# A minibinder interface on a Cyanidiaceae prolyl isomerase

The target is a peptidyl-prolyl cis-trans isomerase from Cyanidiaceae, or possibly one domain of it, and the binder is a helical protein of 83 residues. All structures and binding outcomes here are computed rather than measured.

Target sequence: MGKKSTQSNGKSSANAGAKSGDSKLKTANFVKARHILCSKQSTILEVHKELVERTESQHPAPAAVFAELAAKFSECPSGKRGGDLGWFDRQKMEPKFRDVAFSTTPGSFSEPFKGAYGWRIVLVEGRRS

Starting binder sequence: QDIFDRLLDEALSQIMGKKMRNRLLRVIARMRERHPEMAEVLRRMSPEEVVDRIADRIVIAGPGASDDEIADILKDIFEELAQ

Structure prediction before any mutation:
């Protein structure tokens, strides 16, 4: 008997994902990054707007701009150190943070995302295995 | 009484609930009993600096981390600080 059903059509507009990485991103085990954590979405959205405006599409994004905003707005203790996390292990971060950090191109910052403890933006500065 | 414990609790009080902070303090207390290098780092270094490093790494690990995973994170931090 035949069988097949095709779900033709759905709809299209769906997927704005993070930019897909290359195979190098899939094999890294450590990332060097900075982050900003805010409990309120409105705050992280304002931080993101300032990041976009003040970095002016430069690549790499100026870490000094990110650091200044982390010192003003981040609720994590690293905020007073510009959000600097140093190098940390892929396996020792919550899944949402991991997914975003390893899909963010080195030299760039992410879109705002919600994790278990609030809203974040991450700036990725490097990767290594 | 323990300045380190109070600073860690304060650093995380706006981020996570009291049950998670108490759990973290219990894991740290057990690690201090079992690992002499942790005691040495805590004697030598500013408690604020140690607290700040721990707080960020635990926040990034998220609430789903097991006590064993928390202990592994703490071990990494203290090994880094002992260098």
């Amino acid at each position: 008997m035949g069988k097949k059903s095709t779900q033709s059509n759905g709809k299209s507009s769906a997927n704005a994902g993070a930019k897909s990485g290359d195979s190098k991103l899939k094999t890294a085990n450590f990332v060097k990054a900075r982050h900003i954590l805010c409990s309120k979405q409105s705050t992280i959205l304002e931080v993101h707007k300032e990041l976009v405006e003040r970095t002016e599409s430069q690549h790499p994004a100026p870490a000094a701009v990110f650091a200044e905003l982390a010192a003003k707005f981040s609720e994590c203790p690293s905020g007073k150190r510009g959000g600097d996390l140093g190098w940390f292990d892929r396996q020792k971060m919550e899944p949402k943070f991991r997914d975003v950090a390893f899909s963010t191109t080195p030299g760039s910052f992410s879109e705002p995302f919600k994790g278990a403890y609030g809203w974040r933006i991450v700036l990725v500065e490097g990767r290594r295995s | 009484q323990d300045i380190f414990d109070r600073l860690l609790d304060e650093a995380l009080s706006q981020i996570m609930g009291k049950k998670m902070r108490n759990r973290l303090l219990r894991v740290i207390a057990r690690m201090r009993e079992r690992h002499p290098e942790m005691a040495e780092v805590l004697r030598r270094m500013s408690p604020e600096e140690v607290v700040d490093r721990i707080a960020d790494r635990i926040v990034i690990a998220g609430p789903g981390a097991s006590d064993d995973e928390i202990a592994d994170i703490l071990k990494d931090i203290f090994e880094e600080l002992a260098q």

The target's site includes a hydrophobic patch formed by L85, F88, M93 and F97, bordered by K92 and E94. Nearby lie a helical segment carrying P77, S78, K80 and R81, and a surface formed by L37, C76 and Y117. The starting binder, which is the first running best, meets this site mainly through helix 4, assisted by loops and helix 5. Every edit is made in the binder.

## Helix 4 and the neighbouring loops

The first variant, A55->R in helix 4, is predicted to be strongly affinity-reducing. Arginine rests against target P77 as alanine does, but binder I15 and M16 lose their contacts with target Y117. A long, positive side chain may be poorly suited to the neighbourhood of target K80 and R81.

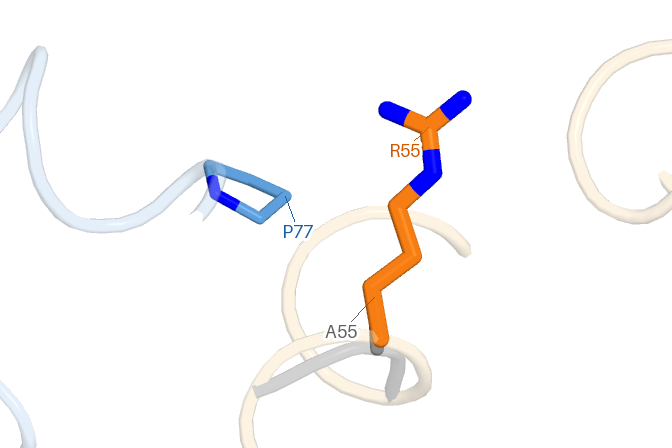
A55->R beside target P77, with the old side chain in gray, the new one in orange and target residues in blue. Only one of the repeated predictions is pictured each time, with dashes for its possible hydrogen bonds; the text follows the consensus of the predictions, so the two can differ.

The predicted affinity of a variant combining M16->I, A55->W, D56->F and P63->W decreases sharply. No reliable bound arrangement emerges, and no single edit can be blamed. Phenylalanine cannot reproduce the hydrogen bonds from binder D56 to target H35 and S78, and the tryptophans may crowd the interface.

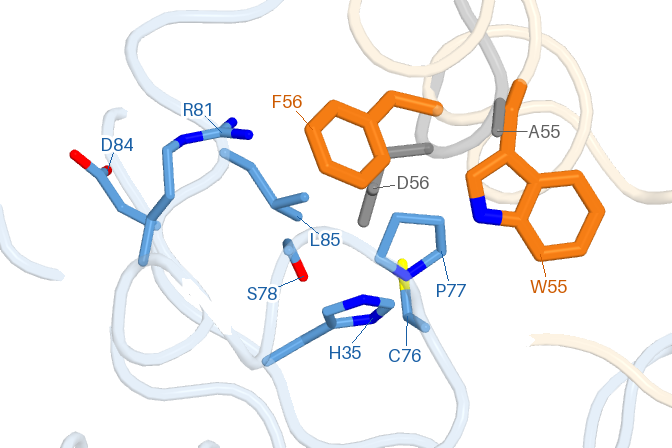
D56->F and A55->W, with target residues including H35, P77 and S78.

With the loop edit I15->Q, the modelled complex seems much more loosely bound. Isoleucine lies against target L37, C76 and Y117, whereas glutamine only grazes E75 and Y117. This suggests that a polar amide is a poor substitute for a branched hydrocarbon on this surface.

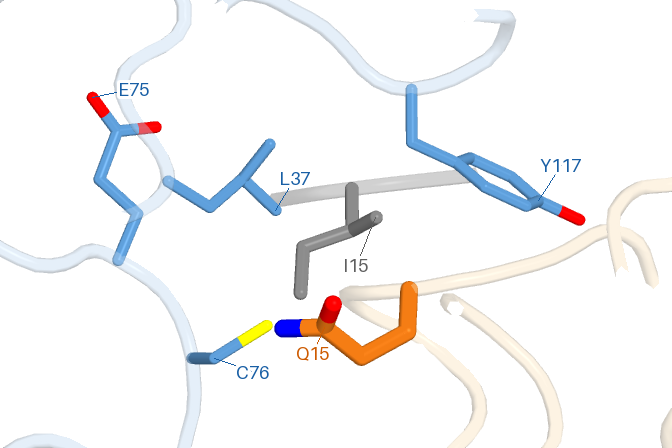
I15->Q near target L37, E75, C76 and Y117.

The computed effect of V59->M, in helix 4, is about neutral, and the edit is not kept. Methionine preserves packing with target C76 and Y117 but loses the backbone hydrogen bond to target R120. Binder I60 gains contact with target F88 while binder I15 and M16 lose packing, changes that may offset one another.

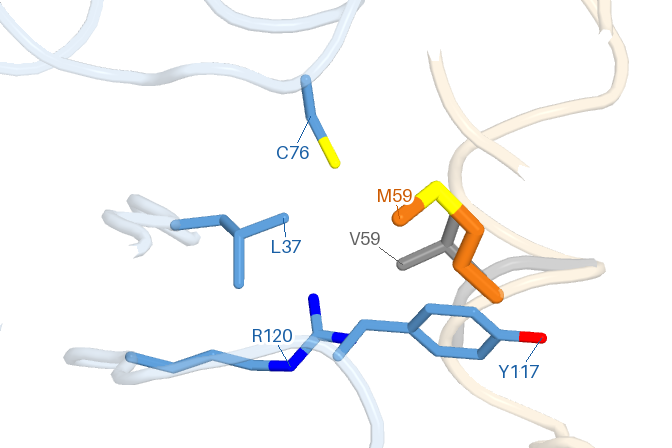
V59->M among target L37, C76, Y117 and R120.

The helix 5 edit I73->M is predicted to be affinity-reducing. Isoleucine leans on target K92, while methionine finds no lasting partner. The hydrocarbon stem of lysine offers a packing surface, which the more flexible methionine may hold less well.

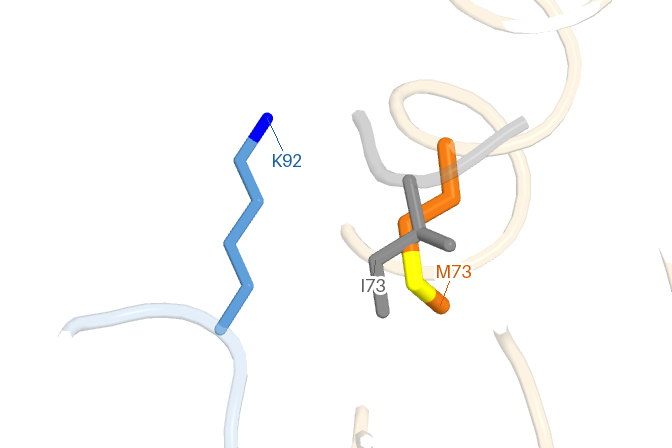
I73->M beside target K92.

For I58->E, in helix 4, predicted affinity falls steeply. Isoleucine only brushes target Y117, and the variant cannot be placed reliably, so direct contacts do not explain the loss. The new charge might disturb the binder's own packing.

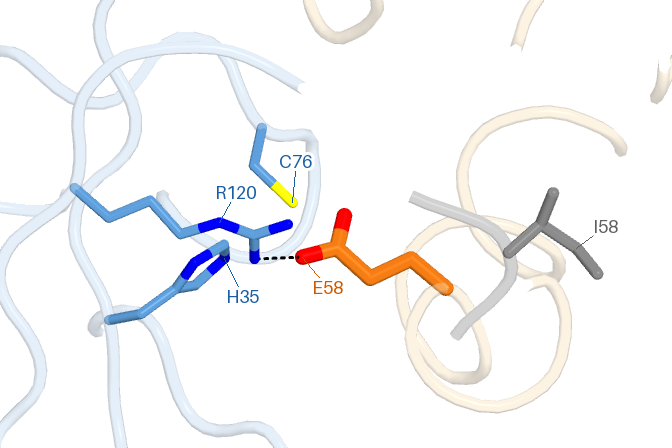
I58->E with target H35, C76 and R120.

With I15->L, I58->M, V59->M and L81->A together, the modelled complex seems more loosely bound. Binder positions 58 and 59 keep their contacts, and binder position 81 still has no steady partner. Leucine at 15, however, merely skims target E75 and Y117. Isoleucine's shape may therefore matter, although this variant does not isolate it.

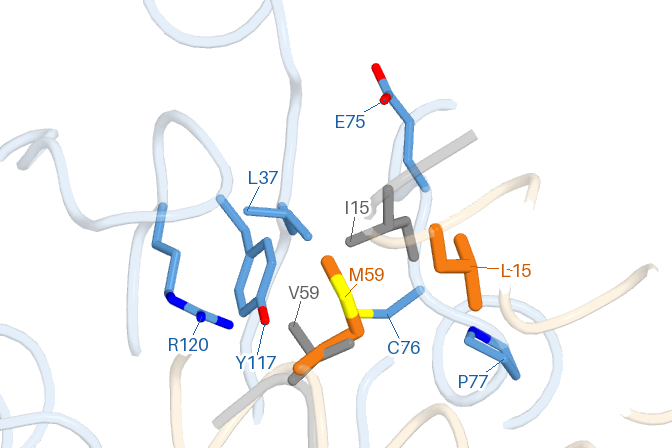
V59->M and I15->L, with target residues including L37, C76 and Y117.

## The hydrophobic patch and its margins

For I60->T, A61->V, P63->R and I73->K, the predicted consequence is a large loss of binding, with no dependable model of the complex. Threonine brings a hydroxyl to the position facing target L85, M93 and F97, and lysine puts a like charge near target K92. Either could contribute, as could losing the proline beside target A116 and Y117.

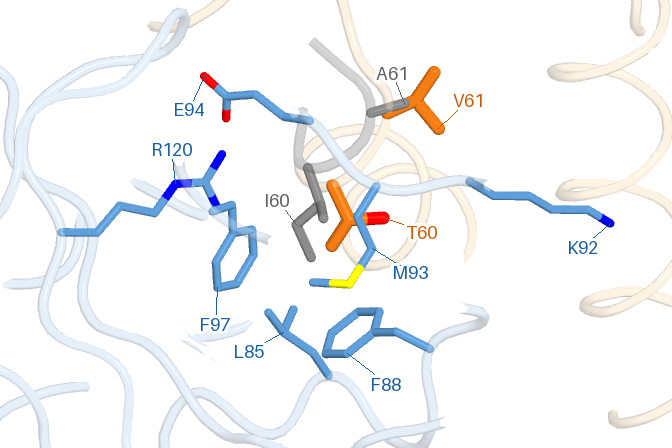
I60->T and A61->V, with target residues including L85, M93, E94 and F97.

The computed effect of I60->V on binding is positive, and this variant becomes the running best. Valine retains contact with target L85, M93 and F97, adds F88, and preserves the main-chain hydrogen bond with target E94. Binder D56 also trades a hydrogen bond to target S78 for a salt bridge with target R81. The smaller branched residue may let helix 4 settle differently, though the new contacts also occur in poorer variants and cannot alone explain the gain.

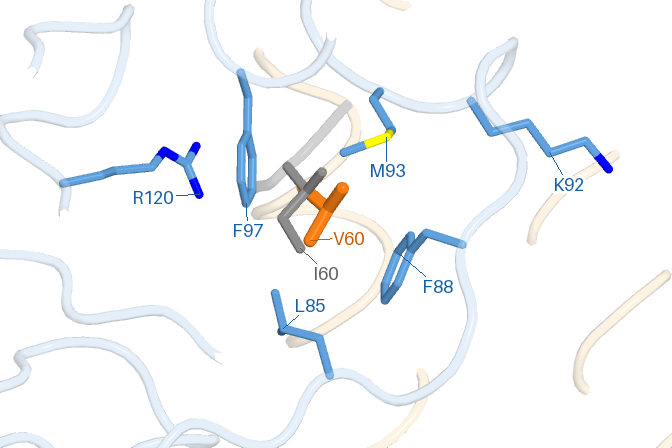
I60->V, with target residues including L85, F88, M93 and F97.

On this new background, V59->M is predicted to be affinity-reducing. Methionine keeps the contacts with target C76 and R120 and adds Y117, but binder R53 now approaches the like-charged target R81. The contacts give no clear cause; given the earlier neutral result, the edit's effect appears to depend on its neighbour at position 60.

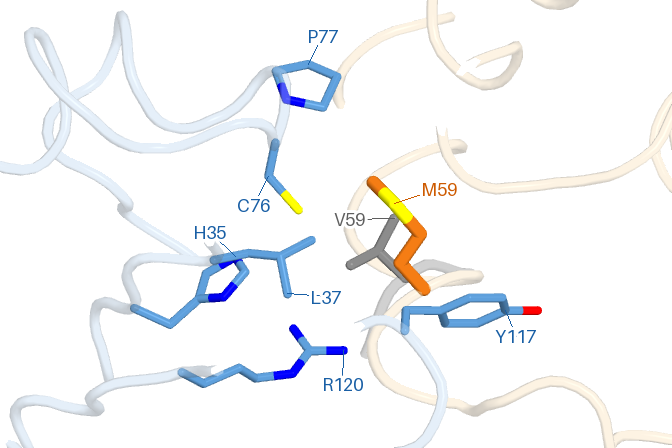
V59->M, with target residues including C76, Y117 and R120.

## The charged rim and the length of helix 4

The predicted affinity of the variant carrying D2->S, E69->I, D72->G and E80->R increases, and all four edits join V60 in the running best. In helix 5, I69 gains packing against target K92, while G72 scarcely reaches it. Binder S2 and R80 make no steady target contact. Elsewhere, binder R57 gains a hydrogen bond to the backbone of target L85. The benefit could reflect these contacts or the removal of acidic residues, and cannot be assigned to one edit.

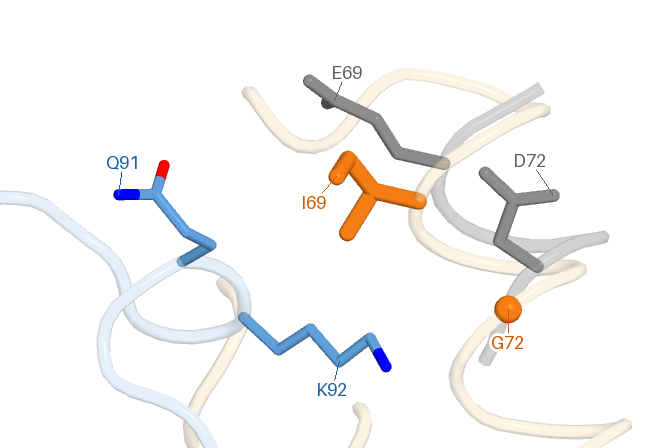
E69->I and D72->G beside target Q91 and K92.

With M16->L, D52->K, R57->K and A61->L, binding is expected to be far looser, and the binder has no trustworthy placement. In the running best, binder D52 forms salt bridges with target K80 and R81, so reversing its charge plausibly turns attraction into repulsion. Lysine at 57 may also fail to match arginine's hydrogen bonds to the backbone of target L85 and W87.

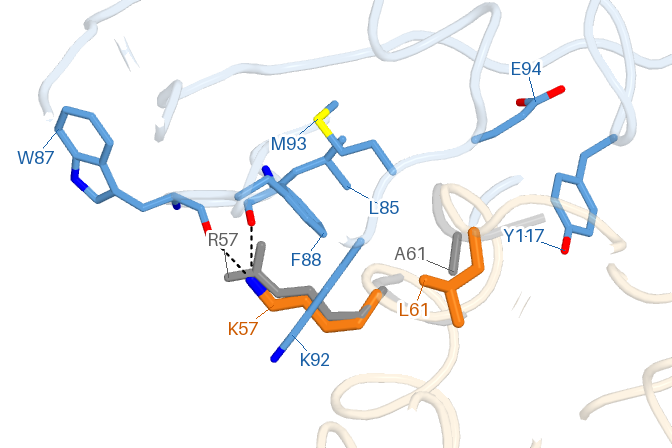
R57->K and A61->L, with target residues including L85, W87, F88 and E94.

The computed effect of D52->E, R53->A, A61->L and I73->G is strongly negative. Glutamate keeps the salt bridges, alanine removes a like-charge pairing with target R81, and leucine reaches target K92. However, G73 loses its contact with that lysine, and binder R57 loses its hydrogen bond to target L85. These mixed changes hardly explain so large a loss; glycine may also destabilize helix 5.

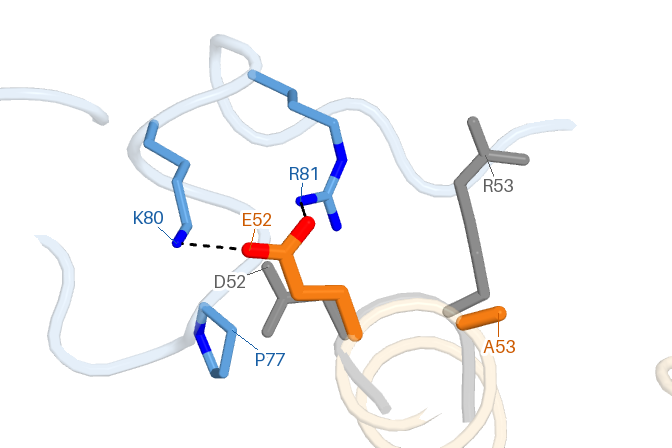
D52->E and R53->A near target P77, K80 and R81.

The combination of D56->M, R57->W, V60->I and P63->Y is predicted to be strongly affinity-reducing, and yields no credible complex. It removes the carboxylate that engages target S78 and R81, together with the guanidinium group facing target L85 and W87. Hydrophobic bulk probably cannot replace these polar interactions, though the individual effects are unresolved.

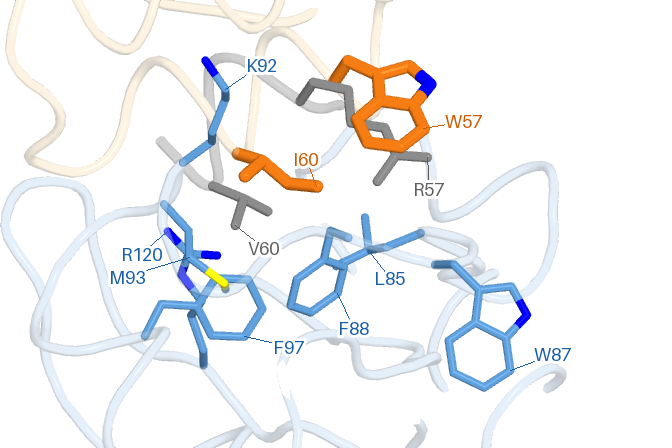
V60->I and R57->W, with target residues including L85, W87, F88 and F97.

For P47->K, R57->Y, I69->V and G72->S, predicted affinity decreases. Binder K47 has no steady target partner, V69 still meets target K92, and S72 adds a hydrogen bond to it. Tyrosine keeps the contacts with target L85 and F88 but lacks the hydrogen bond to the W87 backbone, a possible cause of the decline.

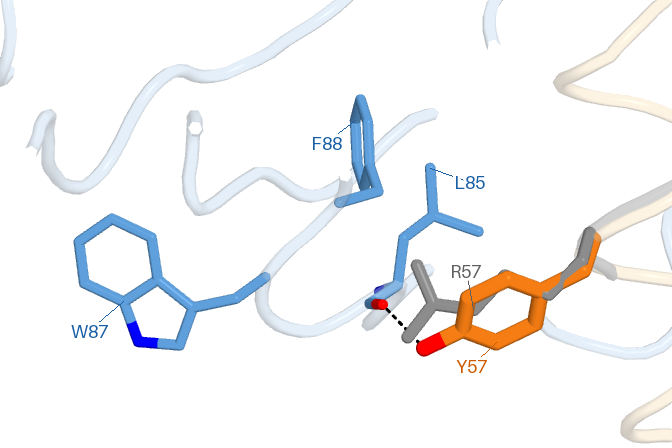
R57->Y beside target L85, W87 and F88.

## Binder position 60 and its surroundings

With V41->I, V60->I, I69->E and G72->D, the modelled complex seems about as tightly bound, and the running best stays. Binder I41, in helix 3, makes no steady target contact. Binder I60 loses target F88, and binder positions 69 and 76 disengage from target K92. Since three retained edits are reversed at little cost, none appears indispensable, unless I41 compensates.

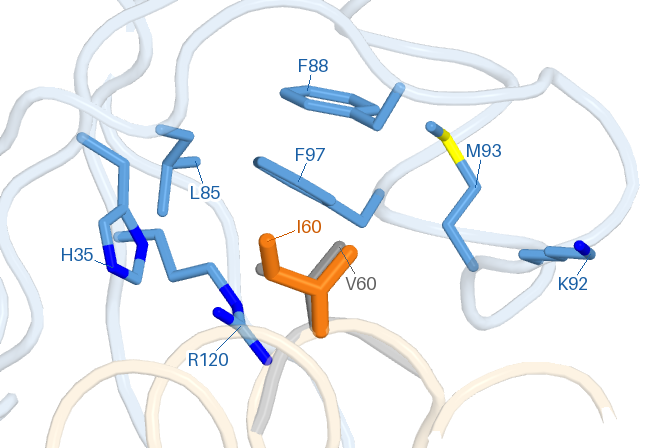
V60->I, with target residues including L85, F88, M93 and F97.

The predicted consequence of V60->S for complex formation is a loss. Serine preserves the main-chain bond with target E94 and contact with F97, but gives up L85, F88 and M93. A small polar side chain probably leaves the hydrophobic patch poorly covered.

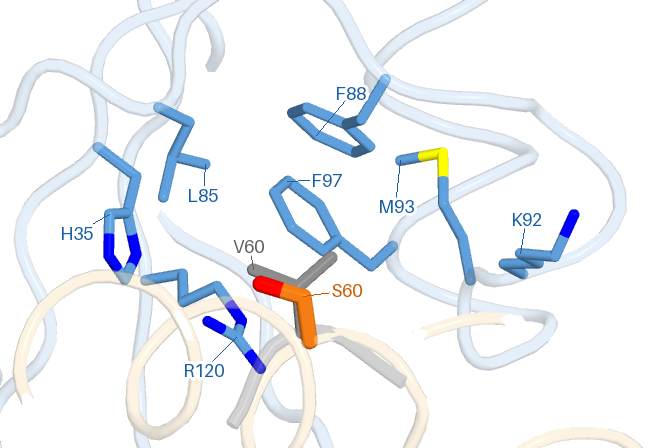
V60->S, with target residues including L85, F88, M93 and F97.

The computed effect of D56->H, R57->Y, A61->I and I73->Y is strongly negative. Binder H56 touches target L85 instead of S78 and R81, binder Y57 has no stable partner, and binder I61 loses the main-chain bond with target E94. Although Y73 still meets target K92, the broad loss of polar contacts along helix 4 likely dominates.

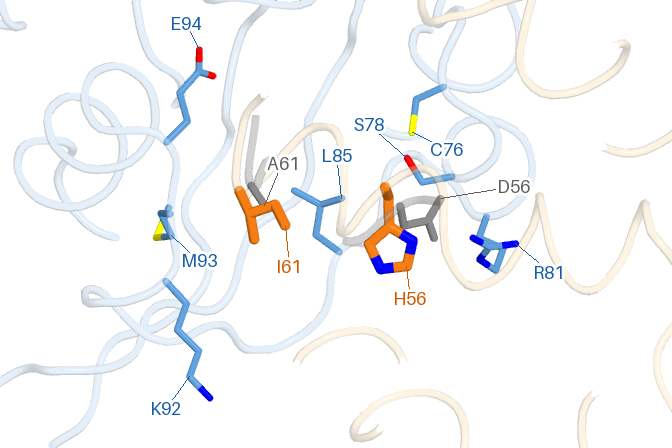
D56->H and A61->I, with target residues including S78, R81, L85 and E94.

The edit V60->L is predicted to be strongly affinity-reducing. Leucine contacts the same target residues as valine, but binder I15 shifts from target L37 and Y117 to P77. Unlike valine and isoleucine, leucine branches farther from the backbone, and accommodating it may displace the binder elsewhere.

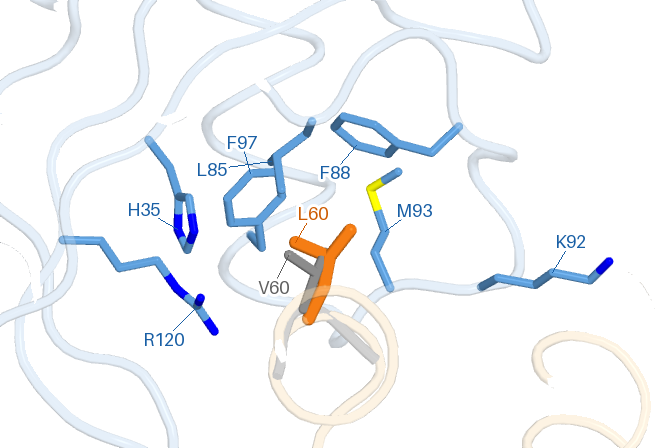
V60->L, with target residues including L85, F88, M93 and F97.

## The interface as a whole

The overall best design carries D2->S, I60->V, E69->I, D72->G and E80->R. It is predicted to bind better than the starting design, and its interface is modelled with confidence.

Final binder sequence: QSIFDRLLDEALSQIMGKKMRNRLLRVIARMRERHPEMAEVLRRMSPEEVVDRIADRIVVAGPGASDDIIAGILKDIFERLAQ

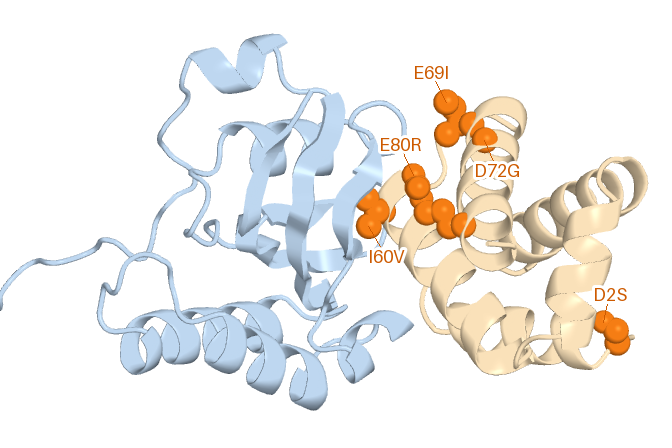
The final complex, with the target in pale blue, the binder in pale orange and side chains that differ from the start as orange spheres.

The predictions favor a beta-branched hydrophobic residue at binder position 60, facing target L85, F88, M93 and F97. Valine does best and isoleucine is workable, whereas serine is poorer and leucine much poorer. Single edits also support isoleucine at 15 against target L37 and Y117, isoleucine at 73 against target K92, alanine at 55 against target P77, and valine at 59 against target C76.

Evidence for the polar contacts is less direct, since it comes from combined edits. It favors acidic residues at binder positions 52 and 56, facing the target's S78, K80 and R81, and arginine at 57 along the backbone of target L85 and W87. It also favors retaining binder A61 beside target E94 and binder P63 against target A116 and Y117. The predictions argue against arginine at binder position 55, glutamate at 58, polar residues at 15 or 60, and replacing the charged contacts of helix 4 with bulky hydrophobic side chains.